# Substitutions in a nanobody designed against the terminase small subunit

The target is the terminase small subunit from Emiliania huxleyi.

Target sequence: MESLETIQAALVADPGNAQQTAHKGEVVTALKARLAEVMAKLENDTDNEEMLTLAADLGEVIENAEK

Starting nanobody, numbered sequentially along the chain: QVQLQESGGGLVQAGGSLRLSCAASGNDFSIYKWGWYRQAPGKEREFVAGILWDGITNYADSVKGRFTISRDNAKNTVYLQMNSLKPEDTAVYYCAVLARDRLRGPPLKYYWGQGTQVTVSS

Modelled complex:
Amino acid sequence: MESLETIQAALVADPGNAQQTAHKGEVVTALKARLAEVMAKLENDTDNEEMLTLAADLGEVIENAEK
Amino acid sequence: QVQLQESGGGLVQAGGSLRLSCAASGNDFSIYKWGWYRQAPGKEREFVAGILWDGITNYADSVKGRFTISRDNAKNTVYLQMNSLKPEDTAVYYCAVLARDRLRGPPLKYYWGQGTQVTVSS
Repeated sequence: MESLETIQAALVADPGNAQQTAHKGEVVTALKARLAEVMAKLENDTDNEEMLTLAADLGEVIENAEK
Repeated sequence: QVQLQESGGGLVQAGGSLRLSCAASGNDFSIYKWGWYRQAPGKEREFVAGILWDGITNYADSVKGRFTISRDNAKNTVYLQMNSLKPEDTAVYYCAVLARDRLRGPPLKYYWGQGTQVTVSS
């Protein structure tokens, strides 16, 4: 499986790569969907430390990818 | 620490409208999600509406089509427009944010306002 790290490294080497740009968009979209699922679980379990940690990690990855 | 102040609650007849506001203040925090929750007497607090930092919204089934959450980033404020109000909407409404306090480290926490009463008479 190609990680977001691998995709981003490829885009540093070749910023105009349309295939890798589209692939990054797909991965970021999937991460946002996962975050939405975690936040939905938190809506009725707001002190859940495991879900809060996961949301923080996903948010950071998404923010870094969209810089 | 982030502090939240709700306003806009009150008494309204069924079918009416109210607009709630929640202003966030404080230093060095990042908000990932704004949310509105409500709690009626004798019931558990329930989620009403939320808006993520990227603008994606979600709503409890009971309020879809009637309530709209929106955000003004310049004012650090979120709104809940409540239309077609029903007596079942009577509750204390709480603003909540899922936020990171940049001084305290990476975990996100929920921060809560004190609540504003909404009463819908028949």

Nothing here was measured: every structure and every effect on binding is a model's prediction.

## Trial 1

Q: With K109Y and Y110F in CDR3, is the binder predicted to become less sticky toward the target?

A: No, stickier, and this variant becomes the template. The starting design could not be placed reliably. Now the binder's F110 rests against the target's L42, T46 and L52, while Y109 only grazes L52. A plain aromatic ring suits this largely nonpolar patch, though the two substitutions cannot be credited separately.

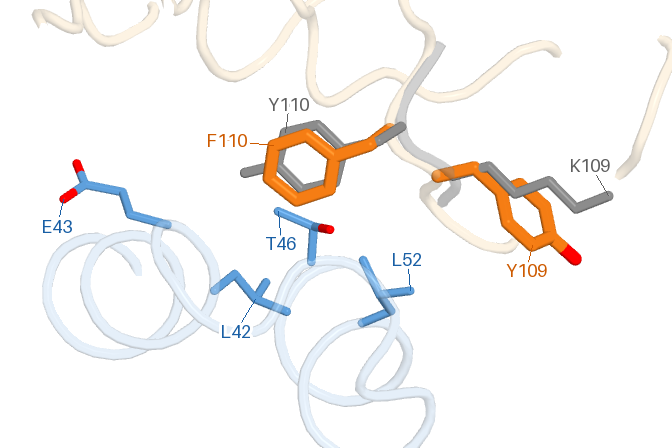
Y110F and K109Y near the target's L42, E43, T46 and L52, with old side chains gray, new ones orange and target residues blue. The close-ups each come from a single predicted structure, whose polar contacts are dashed; the description keeps to bonds found in a majority of the models.

## Trial 2

Q: Do N58L in CDR2 and R102K in CDR3 make this a weaker binder in the model?

A: Yes, weaker, so the template stays. The binder's N58 hydrogen-bonds to the target's E43, which leucine cannot do, and position 102 loses its faint contact with the target's E63. Hydrogen bonds rearrange nearby, at the binder's K33 and Y37, but apparently do not compensate.

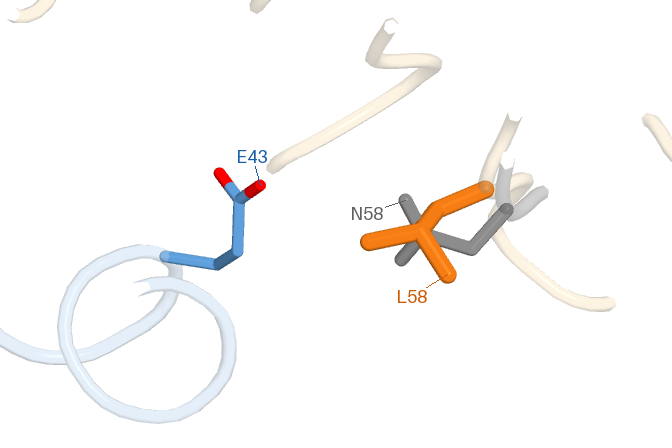
N58L beside the target's E43.

## Trial 3

Q: Is predicted binding gained or reduced with L108I and F110V in CDR3?

A: Reduced, and the variant cannot be placed with confidence. In the template, L108 lies against the target's A55 and A56, and F110 covers the patch around the target's L42. Both replacements are hydrophobic, but they branch close to the backbone and may lack the reach.

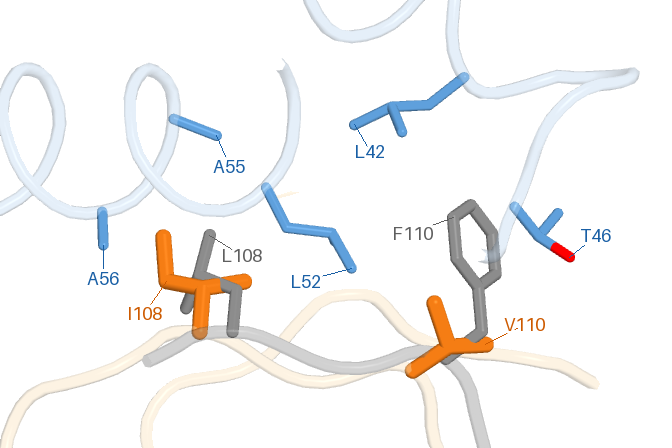
L108I and F110V with the target's L42, T46, L52, A55 and A56.

## Trial 4

Q: Is predicted binding lost with R102K and F110L in CDR3?

A: Yes, it declines sharply, and no reliable pose remains. The binder's R102 only brushes the target's E63, so the likelier cost is losing F110's broad ring against the target's L42, T46 and L52. However, R102K has now appeared in two setbacks and may contribute.

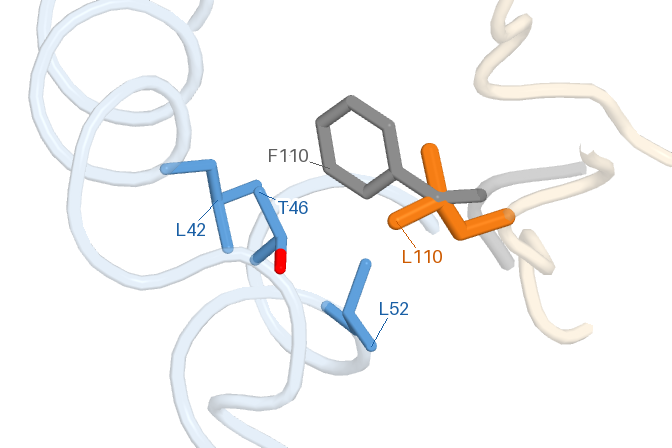
F110L against the target's L42, T46 and L52.

## Trial 5

Q: Do Y32S in CDR1 and N58K in CDR2 compromise predicted binding relative to the template?

A: Yes, severely, leaving the pose uncertain. The binder's Y32 lays its ring over the target's G59 and hydrogen-bonds to E63, a span serine is too short for. Lysine at 58 could in principle pair with the target's E43, but it replaces an existing hydrogen bond and does not rescue the variant.

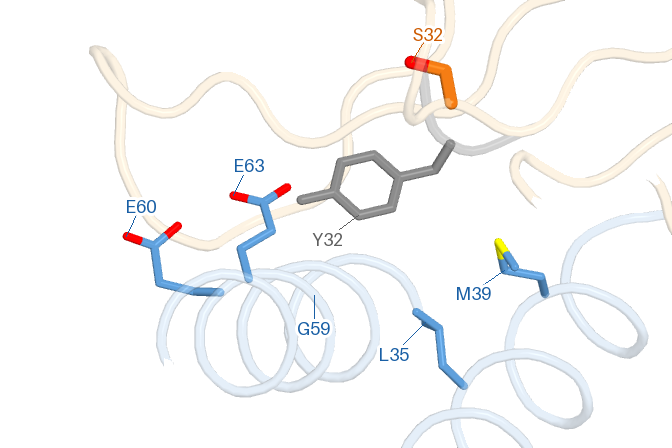
Y32S laid onto the template's pose, near the target's L35, M39, G59 and E63.

## Trial 6

Q: With Y32Q in CDR1 and L52R in CDR2, does the modelled binder become less sticky?

A: Yes, less sticky, with no dependable placement. Glutamine can hydrogen-bond but has no ring to cover the target's G59. The binder's L52 sits against the target's A36 and M39, where a long, charged arginine may fit poorly.

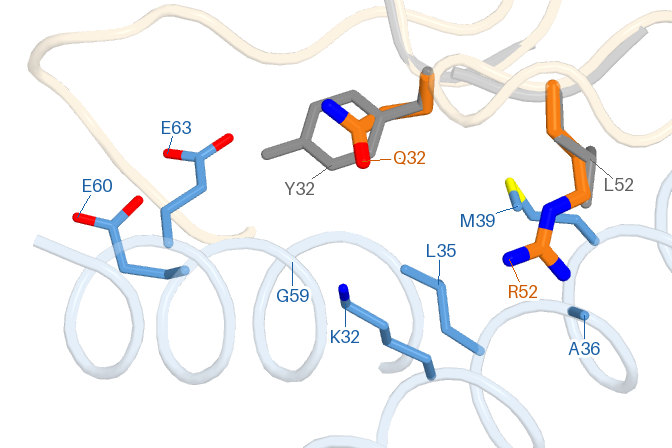
Y32Q and L52R laid onto the template's pose, near the target's A36, M39, G59 and E63.

## Trial 7

Q: Are Y32E and K33R in CDR1, with L108E in CDR3, expected to make a weaker binder?

A: Yes, much weaker, and the model finds no convincing pose. Glutamate at 32 would bring negative charge toward the target's E63, and at 108 it would face the nonpolar A55 and A56. Arginine keeps the charge that the binder's K33 uses for a salt bridge with the target's E43, so the glutamates seem the likelier problem.

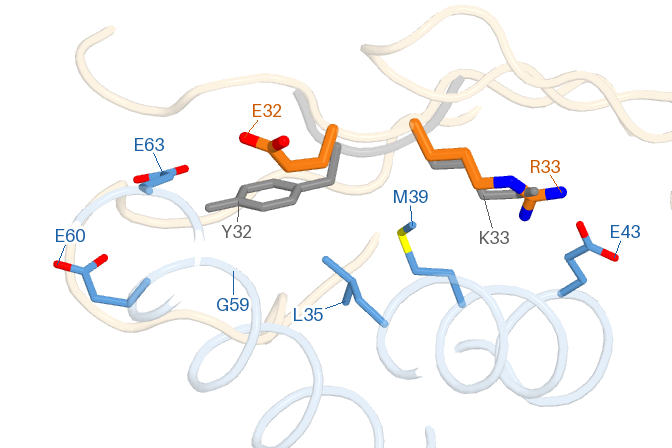
Y32E and K33R laid onto the template's pose, near the target's M39, E43, G59 and E63.

## Trial 8

Q: Is modelled binding gained or reduced with L52V in CDR2 and P106I in CDR3?

A: Gained, and both substitutions enter the template. The shorter valine keeps contact with the target's M39 but lets go of A36. The binder's I106 skims the target's A56, as proline did, and now E60 too. These modest shifts do not explain the gain.

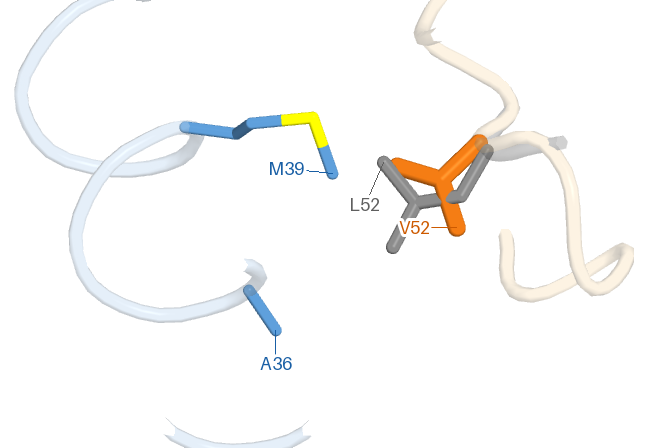
L52V beside the target's A36 and M39.

## Trial 9

Q: Does the model show binding lost with Y32I in CDR1 and L108M in CDR3?

A: Yes, it falls steeply. Methionine preserves leucine's contacts with the target's A55 and A56. Isoleucine, however, gives up tyrosine's packing on the target's L35 and G59 and its hydrogen bond to E63, merely brushing M39. The binder's W53 also loses the target's L35. Hydrophobicity alone seems insufficient at position 32.

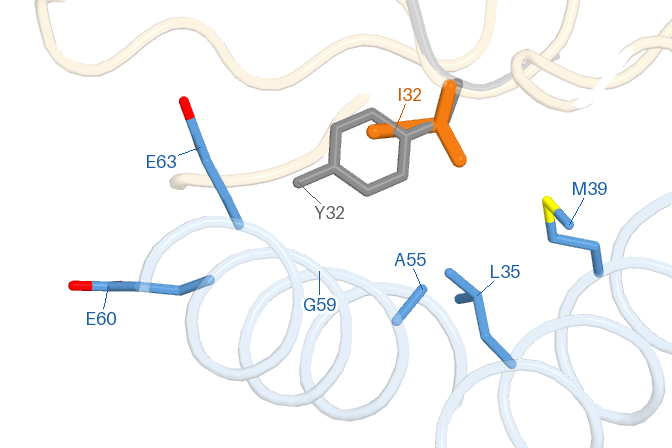
Y32I among the target's L35, M39, G59 and E63.

## Trial 10

Q: Do S30R in CDR1 and V52D in CDR2 compromise binding in the model?

A: No, they improve it, and both join the template. Serine scarcely reached the target's E63, whereas arginine forms a salt bridge with it, and the binder's R100 gains one as well. Aspartate stays against the target's M39, as valine did. The charge pairing is a plausible cause, but D52 may also matter.

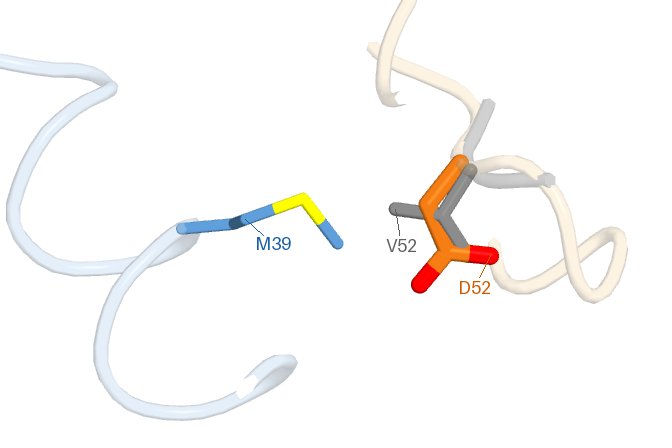
V52D beside the target's M39.

## Trial 11

Q: With W34D in CDR1 and L103G and P107I in CDR3, is the binder predicted to become less sticky?

A: Yes, less sticky, although the contacts do not show why. Binder positions 34 and 103 have no steady target contact before or after, and 107 still just grazes the target's A56. Position 34 usually points into a nanobody's core, so a charge there might unsettle CDR1.

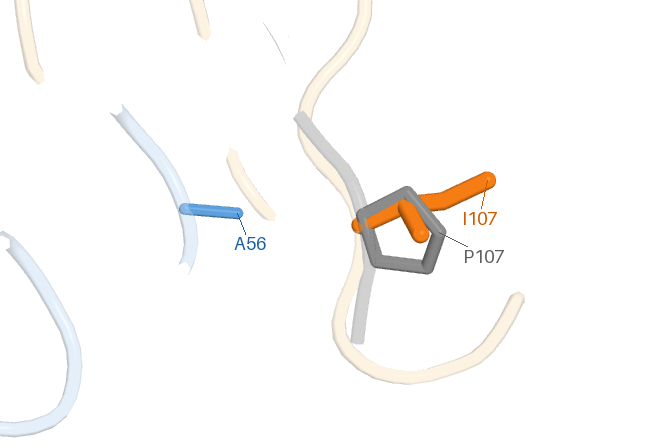
P107I near the target's A56.

## Trial 12

Q: Do R30S in CDR1 and L98I in CDR3 make a weaker binder by the model's estimate?

A: Yes, far weaker. Returning to serine removes the salt bridge from binder position 30 to the target's E63. Isoleucine at 98 keeps the target's M39 and even adds L42. The result fits an important role for R30, though isoleucine's different shape could carry its own cost.

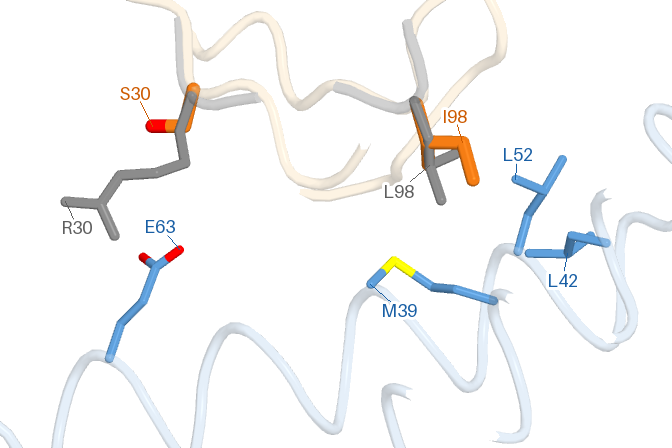
L98I and R30S with the target's M39, L42, L52 and E63.

## Trial 13

Q: Is computed binding gained or reduced with D52L in CDR2 and P107A and F110Y in CDR3?

A: Greatly reduced. Tyrosine at 110 keeps the target's L42 and T46 but loses the target's L52, while position 107 remains marginal. Leucine at binder position 52 reaches the target's A36 as well as M39, and the binder's K33 and W53 add contacts too. More contact evidently need not mean a better fit.

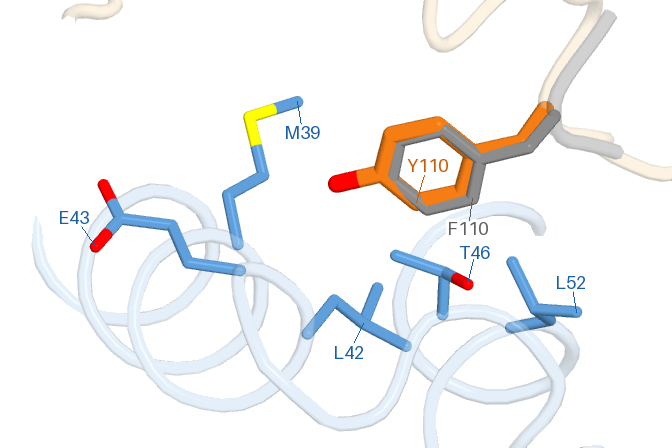
F110Y near the target's L42, T46 and L52.

## Trial 14

Q: Is predicted binding lost with K33H in CDR1 and F110Y in CDR3?

A: No, it is roughly preserved, and the template stays. Histidine trades lysine's salt bridge with the target's E43 for a hydrogen bond and leaves M39. This time tyrosine retains the target's L42, T46 and L52. Both replacements preserve the main partner contacts, which may be why they are tolerated together.

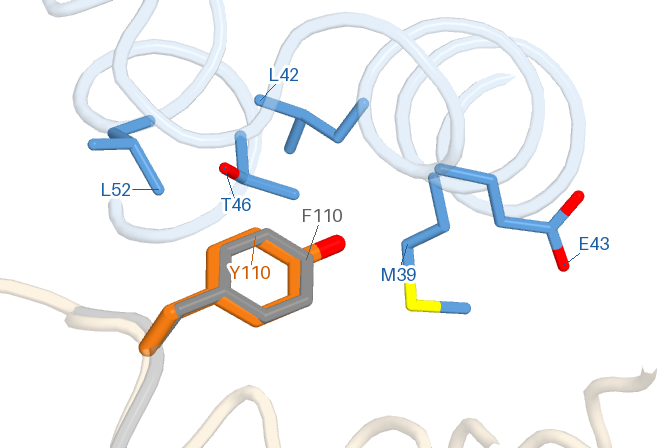
F110Y with the target's M39, L42, E43, T46 and L52.

## Trial 15

Q: Do T57I in CDR2 and I106P and P107I in CDR3 compromise predicted binding?

A: No, they improve it, and all are carried forward. Binder position 57 makes no steady target contact either way. Positions 106 and 107 still only skim the target's A56, and 106 leaves E60. The contacts offer no explanation, though moving the proline could alter the loop's shape.

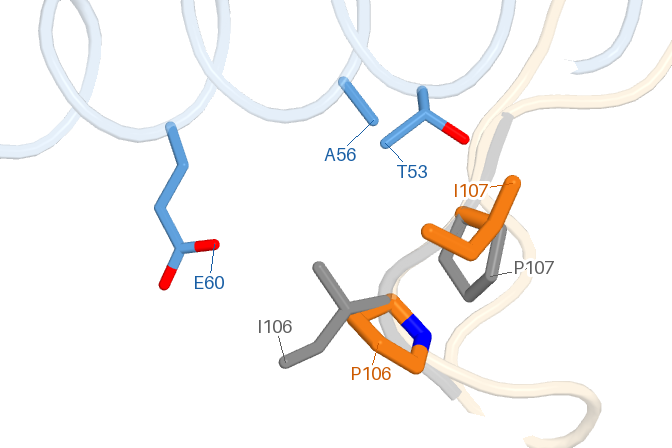
I106P and P107I near the target's T53, A56 and E60.

## Trial 16

Q: With L98F and F110I in CDR3, is the binder expected to become less sticky?

A: Yes, less sticky. The binder's F98 extends from the target's M39 onto L42, T46 and L52, while I110 keeps only T46. Despite some new packing elsewhere, the binder's Y32 loses its hydrogen bond to the target's E63, and the binder's D52 and W112 lose contacts. Relocating the ring seems to disturb the wider interface.

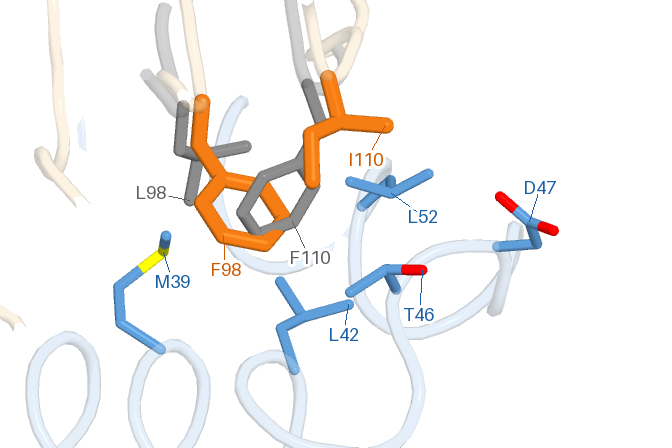
L98F and F110I around the target's M39, L42, T46 and L52.

## Trial 17

Q: Do L108D and F110W in CDR3 make this a weaker binder in the prediction?

A: Yes, much weaker. Aspartate loses the target's A55 and puts a charge against nonpolar A56. Tryptophan gains a hydrogen bond to the backbone of the target's T46 but misses the target's L52, and the binder's Y32 comes away from M39. The loss of hydrophobic coverage probably outweighs the new bond.

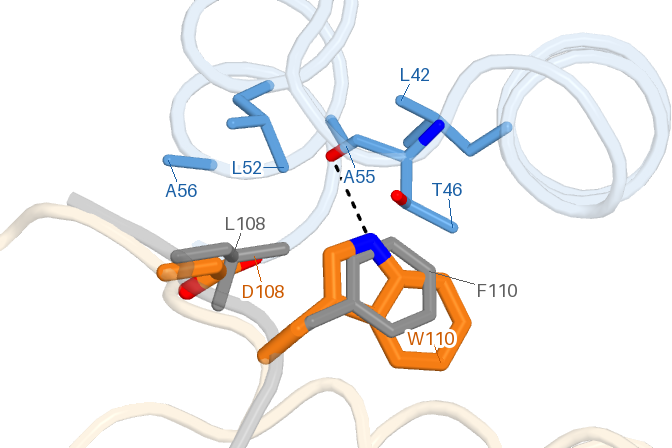
F110W and L108D with the target's L42, T46, L52, A55 and A56.

## Trial 18

Q: Is predicted binding gained or reduced with D54W in CDR2 and L98Y in CDR3?

A: Reduced, by a wide margin. Aspartate barely met the target's K32, whereas tryptophan lies against K32, L35 and I62. Tyrosine adds the target's L42 and L52, with a hydrogen bond to L42's backbone. Yet the binder's Y32 loses the target's L35, and the binder's K33 and Y37 lose contacts with E43. The added bulk may displace established interactions.

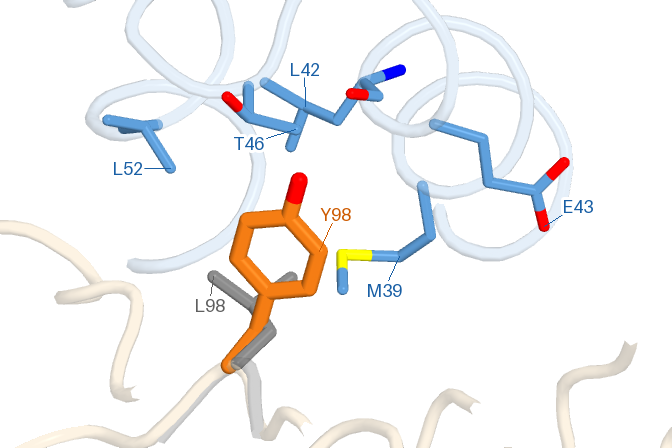
L98Y among the target's M39, L42, E43, T46 and L52.

## Trial 19

Q: Is modelled binding lost with D52L in CDR2 and F110Y in CDR3?

A: Yes, it drops heavily. As in trial 13, leucine adds the target's A36 while tyrosine loses the target's L52. The binder's Y37 and W53 also lose packing on the target's E43 and E63, respectively. Since F110Y was tolerated alongside K33H, suspicion falls on D52L or on this particular pairing.

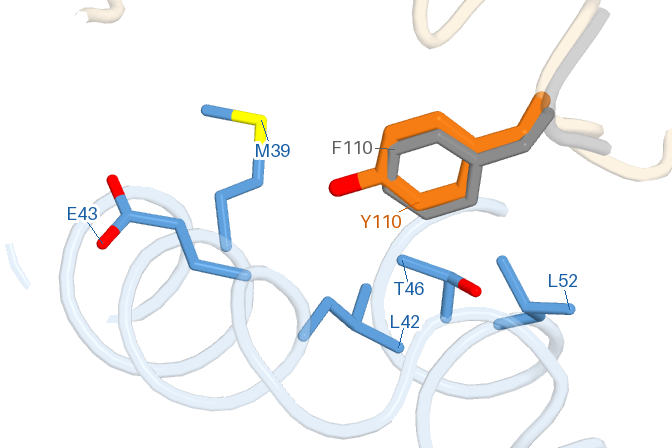
F110Y beside the target's L42, E43, T46 and L52.

## The best design

The trial 15 variant is the best overall, differing from the start by S30R, L52D, T57I, P107I, K109Y and Y110F. It is predicted to bind far better than the start, with moderate confidence in its interface.

Final sequence: QVQLQESGGGLVQAGGSLRLSCAASGNDFRIYKWGWYRQAPGKEREFVAGIDWDGIINYADSVKGRFTISRDNAKNTVYLQMNSLKPEDTAVYYCAVLARDRLRGPILYFYWGQGTQVTVSS

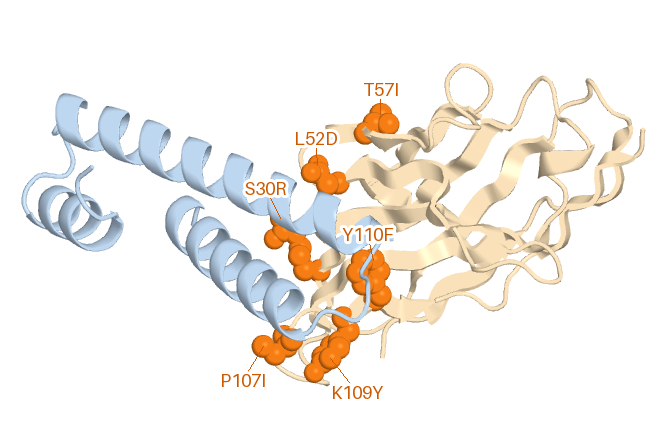
The final complex, with the target pale blue, the binder pale orange and side chains that differ from the start as orange spheres.

## What this target wants

The predictions favor nonpolar coverage of the target's helical face. The binder's F110 covers the target's L42, T46 and L52, and its L108 lies on A55 and A56. The binder's Y32, W53 and L98 share the surface around the target's L35 and M39.

They also favor positive charges and hydrogen-bond donors at two target glutamates. E63 pairs with the binder's R30, R100 and Y32, and E43 with the binder's K33, N58 and Y37, although histidine at 33 was tolerated.

Every substitution came with others, so individual preferences remain inferences. On the binder, the predictions favor keeping tyrosine at 32, leucine at 98 and 108, phenylalanine at 110 and a short side chain such as aspartate at 52. They argue against aliphatic residues at 110, acids at 32 or 108, and extra bulk at 52, 54 or 98, even when it adds contacts.